Student: The target is a peptidyl-prolyl cis-trans isomerase, and the binder is a nanobody, each numbered sequentially along its chain.

Target: MSKTKMPSVQGTKGSKPTLTFPGTEAPEGLHVQLLDAGTGPEVKAGDTISTHYLGQSWDGAVFDNSYDRGRPLSFRVGVGEVIRGWDDGLVGQRVGSRVLLSIPAELGYGDHGVPQAGIKGGATLVFVTEILGIA

Starting nanobody: EVQLVESGGGLVQPGRSLTLSCAASGSGFIGNVHGWYRQAPGKQRELVAAIIFGETYYADSVKGRFTISRDNAKNSIYLQMNSLRPEDTALYYCARQLGAMTLYYYWGQGTQVTVSS

Folding the sequences together gives this model.
Amino acid sequence: MSKTKMPSVQGTKGSKPTLTFPGTEAPEGLHVQLLDAGTGPEVKAGDTISTHYLGQSWDGAVFDNSYDRGRPLSFRVGVGEVIRGWDDGLVGQRVGSRVLLSIPAELGYGDHGVPQAGIKGGATLVFVTEILGIA
Amino acid sequence: EVQLVESGGGLVQPGRSLTLSCAASGSGFIGNVHGWYRQAPGKQRELVAAIIFGETYYADSVKGRFTISRDNAKNSIYLQMNSLRPEDTALYYCARQLGAMTLYYYWGQGTQVTVSS
Repeated sequence: MSKTKMPSVQGTKGSKPTLTFPGTEAPEGLHVQLLDAGTGPEVKAGDTISTHYLGQSWDGAVFDNSYDRGRPLSFRVGVGEVIRGWDDGLVGQRVGSRVLLSIPAELGYGDHGVPQAGIKGGATLVFVTEILGIA
Repeated sequence: EVQLVESGGGLVQPGRSLTLSCAASGSGFIGNVHGWYRQAPGKQRELVAAIIFGETYYADSVKGRFTISRDNAKNSIYLQMNSLRPEDTALYYCARQLGAMTLYYYWGQGTQVTVSS
């Protein structure tokens, strides 16, 4: 039985979450888990959306988050302004949703990583992303 | 819009020091990732140093000679360059990435550093 277990997420929507990982082996492929369902409009490719997020490597350190900055990240979704795992995981979600993403390296930063952002090559990236609005 | 303005470049002799500055204008510091890159003539742009939440990264070619730092009150990052060598000659850019998942960078226009005897 090849049941893949996602990290558990602690904390309420609107606050910086923490992640607890079930083990050392990341799941294969993109995994998208809806933590809190939003009731707002559906995000479509080309929309500019505002998000809060926390990013952490599988069984690794938090490499980025918007909560400590006190300011959401705005970007155009579905058009390659962000890594593919974000585009693929967020298009179709509703405003107000909090989503857990497990993003394999091929949909993230591949074998090279982004050392200046604390992302090693080959890393599976886990995000908790909260969609705040469409501009 | 955030604009990045580099300063502090110039012509210096080998073994001397320079400090590069990068000031952000607009709505202040945004994002957690700042870096210095350089591009020598005919070469690809390369990362020199980065600072992330106070953590630093340095290219092997500059380790022990260059130091990156950040002053949030002045919306600035700095590159202290000691023991300069002719191979450090390049156009130096500061760059900023808004979040670790974003695929684009904001770039300054660059400041020239020339190291020659």

What is the site like?

Tutor: It is a hydrophobic pocket lined by target Y53, L73, V82, I83, W86 and F127, with polar D64, R69, R71 and Q116 around it. The nanobody's CDR3 loop places M101 inside. All structures and binding changes here are computed, without confirmation by measurement.

Student: In CDR3, L98 grazes target Y53, R69 and L73. Is L98->E deleterious to binding?

Tutor: No, it is predicted to be advantageous, and this becomes the working design. E98 forms a backbone hydrogen bond with target R69 and a salt bridge with R71. The acid probably suits this basic rim, although binder R96 now also lies near R71.

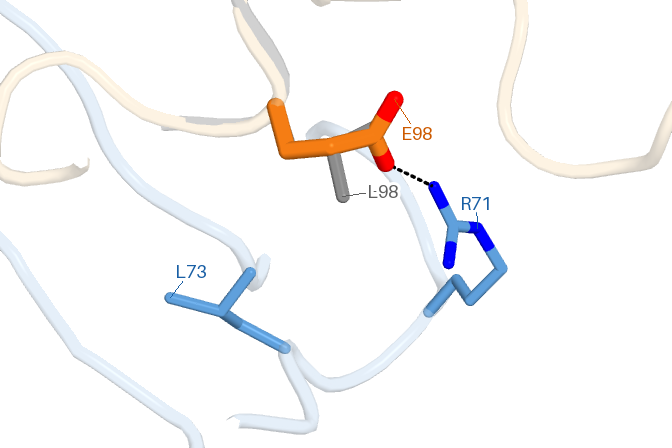
L98->E beside target R71 and L73, with the old side chain gray, the new orange and target residues blue. The close-ups each come from a single predicted structure, whose polar contacts are dashed; a bond that most other predictions lack is treated as absent in the text.

Student: In CDR1, S27 and G28 skim target R71, while CDR2's I52 skims F63, D64 and Q116. Do S27->G, G28->L and I52->D sacrifice binding strength?

Tutor: No, predicted strength is about the same, so the working design stands. L28 rests against target R71, G27 and D52 find no lasting contact, and binder F53 leaves target D64. Gain and loss may cancel.

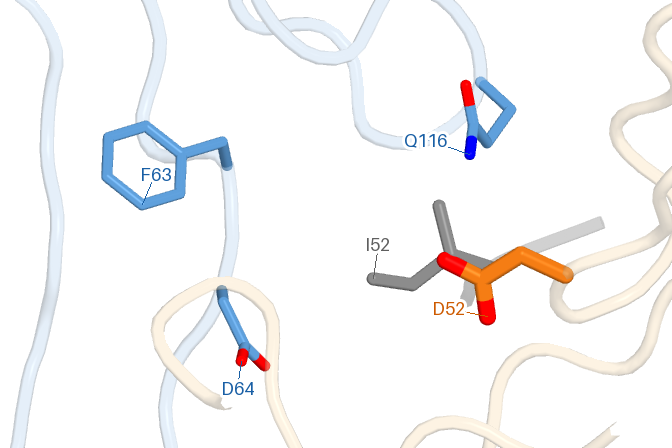
I52->D with target F63, D64 and Q116.

Student: CDR2's Y57 lies against target P115 and Q116. In CDR3, G99 brushes target Y53 and D64, and Y105 hydrogen-bonds to Q116. Does a variant with Y57->W, G99->R and Y105->H outperform the working design?

Tutor: It is predicted to underperform badly and is dropped. No reliable binding arrangement emerges. Arginine may not fit where glycine sits, but no single substitution can be blamed.

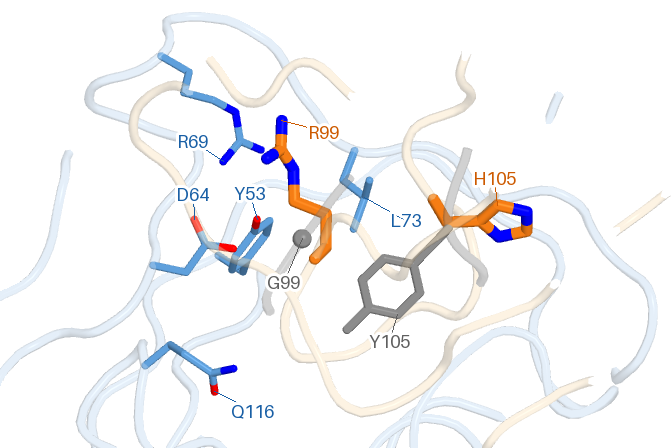
G99->R and Y105->H with target Y53, D64, R69, L73 and Q116.

Student: CDR3's A100 touches target F63 and D64, with backbone hydrogen bonds to D64 and Y109. Is A100->P deleterious?

Tutor: Yes, severely so in the prediction, and alanine stays. The nanobody cannot be placed with confidence. Proline restricts the backbone and removes its amide hydrogen, which this version of the loop may not tolerate.

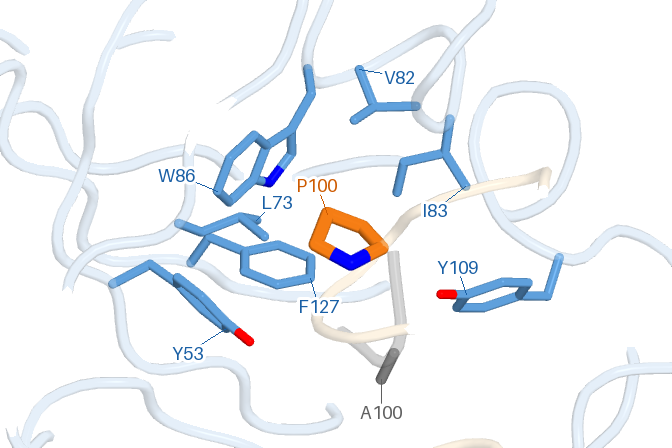
A100->P with target residues including Y53, W86 and Y109.

Student: Binder G28 and I52 still make only their glancing contacts, and CDR2's E55 has no steady partner. Do G28->P, I52->F and E55->N sacrifice strength?

Tutor: No, computed strength improves, and all three are kept. P28 makes a backbone hydrogen bond with target R71, F52 settles against A117, and N55 remains free. A stiffer CDR1 or a broader hydrophobic face could help, though this round cannot separate them.

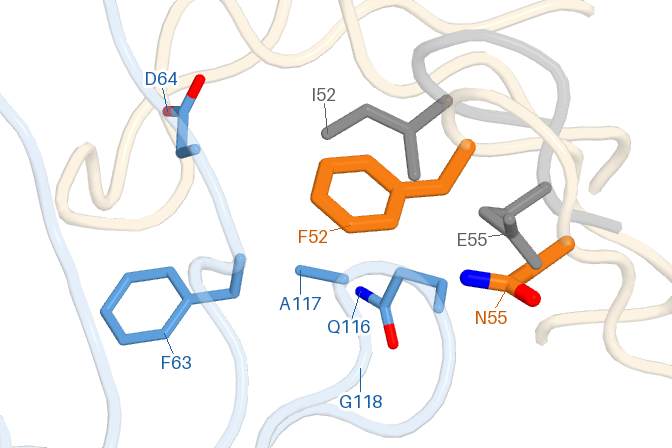
I52->F and E55->N with target F63, D64, Q116 and A117.

Student: CDR1's V33 touches target Q116, and binder A100 sits as before. M101 fills the pocket, pairing backbones with target I83. Do V33->I, A100->P and M101->I together outperform the working design?

Tutor: They are predicted to, and all are carried forward. I33 still touches target Q116. P100 contacts F63, D64, A117 and I119, keeping the Y109 bond. I101 gives up Y53 and L73, holds the other pocket contacts and adds a backbone bond to Y109. Proline's effect evidently depends on context, perhaps the shorter neighbor at 101, though position 33 and the previous round's substitutions also differ.

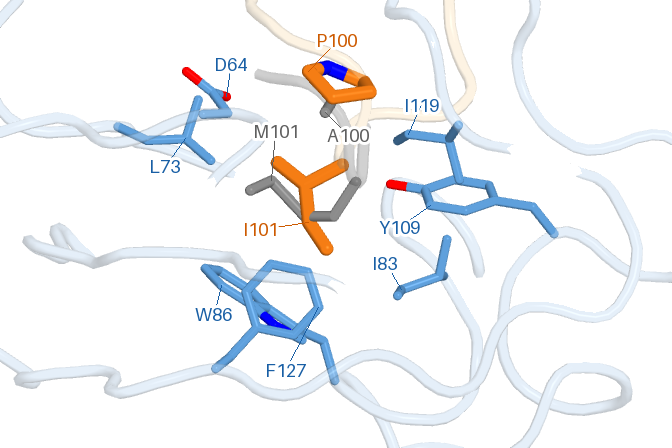
M101->I and A100->P with target residues including D64, I83, W86 and I119.

Student: Binder I33 contacts target Q116, CDR2's F53 grazes D64, and Y57 contacts P115. Is combining I33->Q, F53->Y and Y57->V deleterious?

Tutor: Yes, it is modelled as deleterious, and none is kept. Q33 hydrogen-bonds to target Q116, binder Y53 bonds to D64 and R69, and V57 touches P115 and Q116. However, CDR1 loses hydrogen bonds to target R69 and R71, which may outweigh these gains.

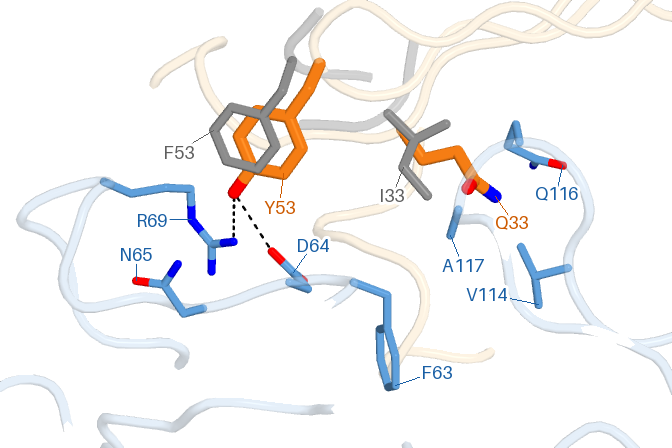
F53->Y and I33->Q with target residues including D64, R69 and Q116.

Student: CDR1's G31 has a backbone hydrogen bond to target R69. Does G31->F sacrifice strength?

Tutor: Yes, predicted strength falls, so glycine stays. F31 keeps that bond and leans on R69, but binder I30 and N32 lose their bonds to target R71. Glycine's flexibility may let the loop reach both arginines.

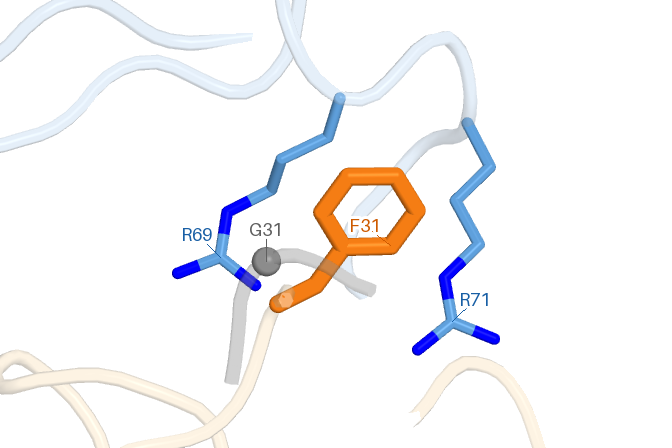
G31->F with target R69 and R71.

Student: CDR1's H34 has no stable target contact. Does H34->M outperform the working design?

Tutor: No, predicted performance is on par, and histidine stays. M34 makes no steady contact either, which probably explains the indifference despite some contact changes elsewhere.

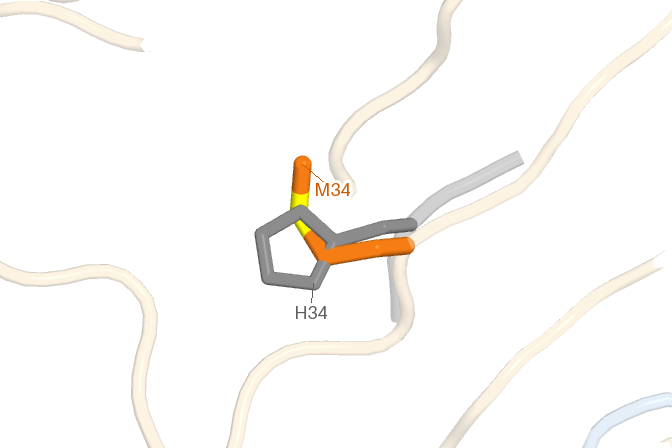
H34->M, with no target residue near enough to draw.

Student: Binder I33 rests against target Q116. Is I33->Q alone deleterious?

Tutor: Yes, according to the prediction, so it is set aside. Q33 touches and hydrogen-bonds to Q116, but binder L47 and Q97 lose hold of that residue, and P100 leaves target F63. The new bond may not repay the cost of taking a polar group out of water.

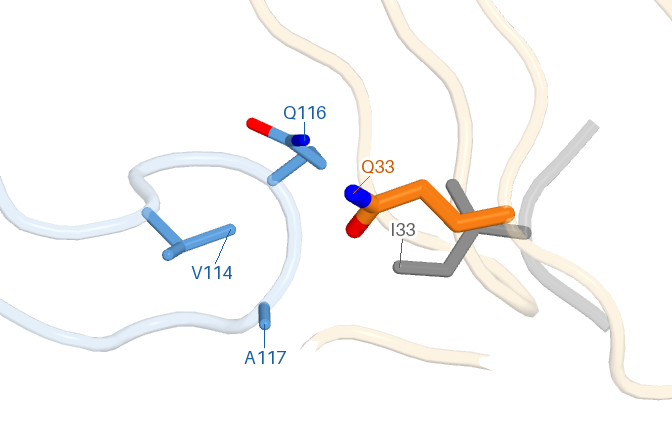
I33->Q with target V114, Q116 and A117.

Student: Binder P100 nestles against target F63, D64, A117 and I119, with a backbone bond to Y109. Does P100->R sacrifice strength?

Tutor: Yes, a great deal of predicted strength is lost, and proline stays. R100 adds a backbone bond to D64 but loses I119. The nanobody shifts, shedding contacts with target P115 and Q116, which suggests arginine is too large here.

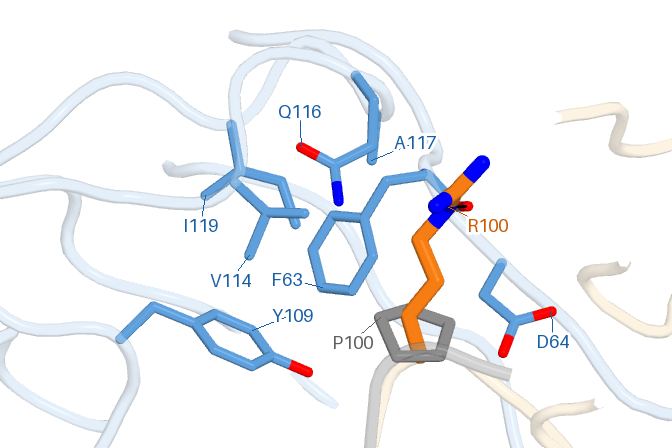
P100->R with target residues including F63, D64, Y109 and I119.

Student: In CDR3, E98 and T102 touch target L73, and I101 occupies the pocket. Do E98->Q, I101->F and T102->F outperform the working design?

Tutor: They are computed to underperform by a wide margin and are discarded. With no dependable placement, contacts cannot explain it. Adjacent rings might overcrowd the site, and losing the charge could also matter.

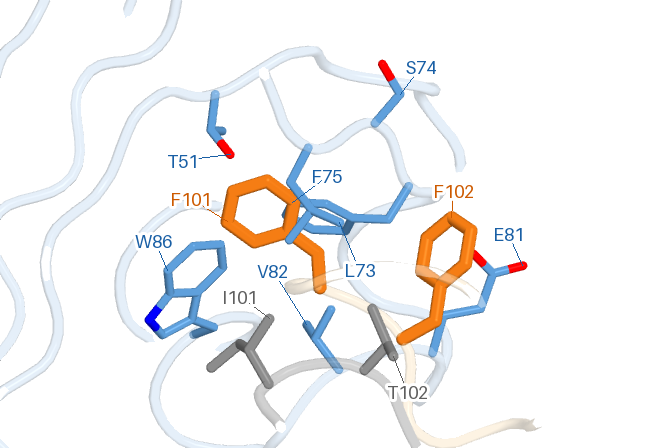
I101->F and T102->F laid onto the working design's pose, with target residues including L73, V82 and W86.

Student: Binder F53 skims target D64, Y57 touches P115, and I101 contacts V82, I83, W86 and F127. Is combining F53->R, Y57->L and I101->L deleterious?

Tutor: Yes, predicted binding suffers, and the working design stands. R53 forms a salt bridge with target D64 and bonds to N65's backbone, but approaches the positive R69. L57 touches Q116, and L101 additionally reaches target Y53 and L73. Repulsion, or contacts lost elsewhere with R71 and Q116, might be responsible.

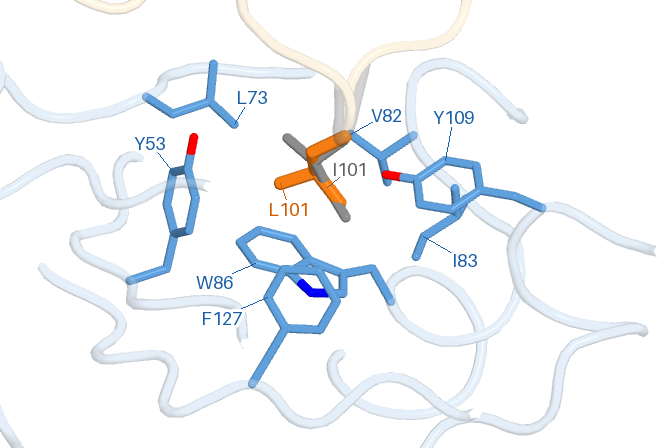
I101->L with target residues including Y53, L73, W86 and F127.

Student: Binder I33 still lies against target Q116. Does I33->L sacrifice strength?

Tutor: No, modelled strength improves, and leucine is adopted. L33 also lies against Q116. Binder E98 regains its backbone bond to target R69, while Q97 and Y105 lose bonds to Q116. Leucine's shape may fit better, but the contacts give no clear explanation.

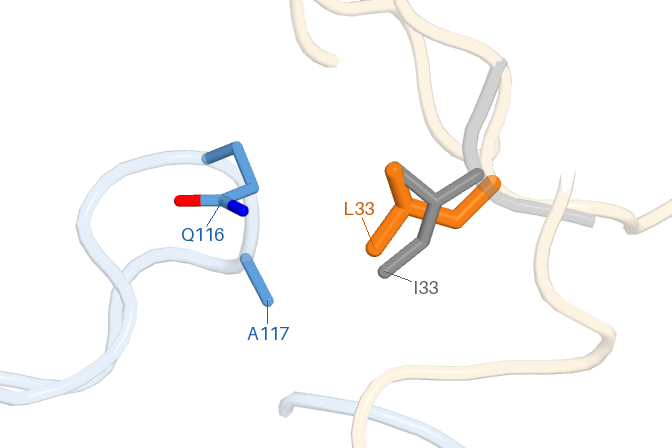
I33->L with target Q116 and A117.

Student: Binder P100 retains its contacts with target F63, D64, Y109, A117 and I119. Does P100->L outperform the working design?

Tutor: It is predicted to underperform heavily, so proline remains. L100 gains a backbone bond to D64 but loses close packing against D64 and I119, and binder I30, N32 and E98 lose hydrogen bonds to the rim arginines. Hydrophobicity apparently cannot replace compactness.

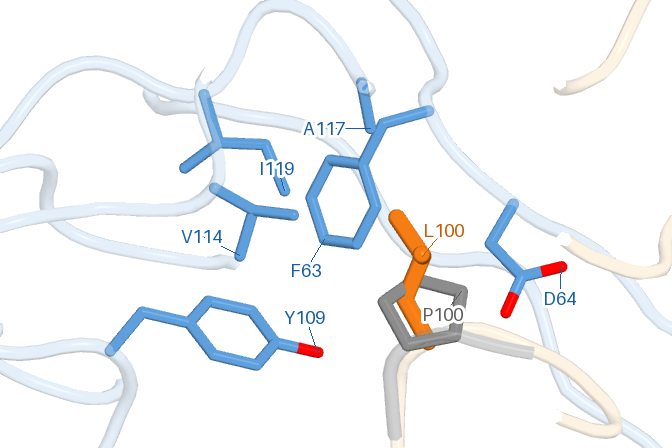
P100->L with target residues including F63, D64, A117 and I119.

Student: Which design is best overall, and what does this target want?

Tutor: The best carries G28->P, V33->L, I52->F, E55->N, L98->E, A100->P and M101->I. It is predicted to bind far better than the start, with a confidently modelled interface.

Final nanobody: EVQLVESGGGLVQPGRSLTLSCAASGSPFIGNLHGWYRQAPGKQRELVAAIFFGNTYYADSVKGRFTISRDNAKNSIYLQMNSLRPEDTALYYCARQEGPITLYYYWGQGTQVTVSS

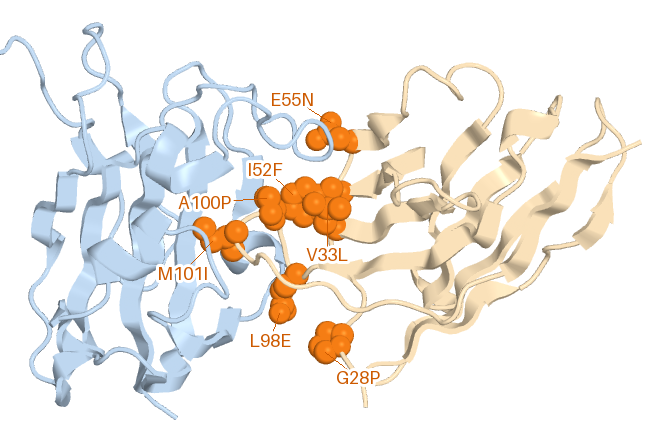
The final complex, with the target pale blue, the binder pale orange and side chains that differ from the start as orange spheres.

Tutor: The predictions favor an aliphatic residue at binder 101 in the pocket, with the backbones of 101 and 103 paired to target I83 and E81. Position 100 should be compact: alanine, or proline in the later context that includes I101. At the target's basic rim, they favor an acid at binder 98 and glycine at 31, with CDR1 hydrogen-bonding to R69 and R71. Against target Q116, they prefer leucine at 33, while F52, adopted only in combination, covers A117.

They disfavor bulk at binder 31 and 100, glutamine at 33, and the combinations that put large side chains at 99, 101 and 102. An added hydrogen bond or salt bridge is no guarantee of better predicted binding when established contacts are lost alongside it.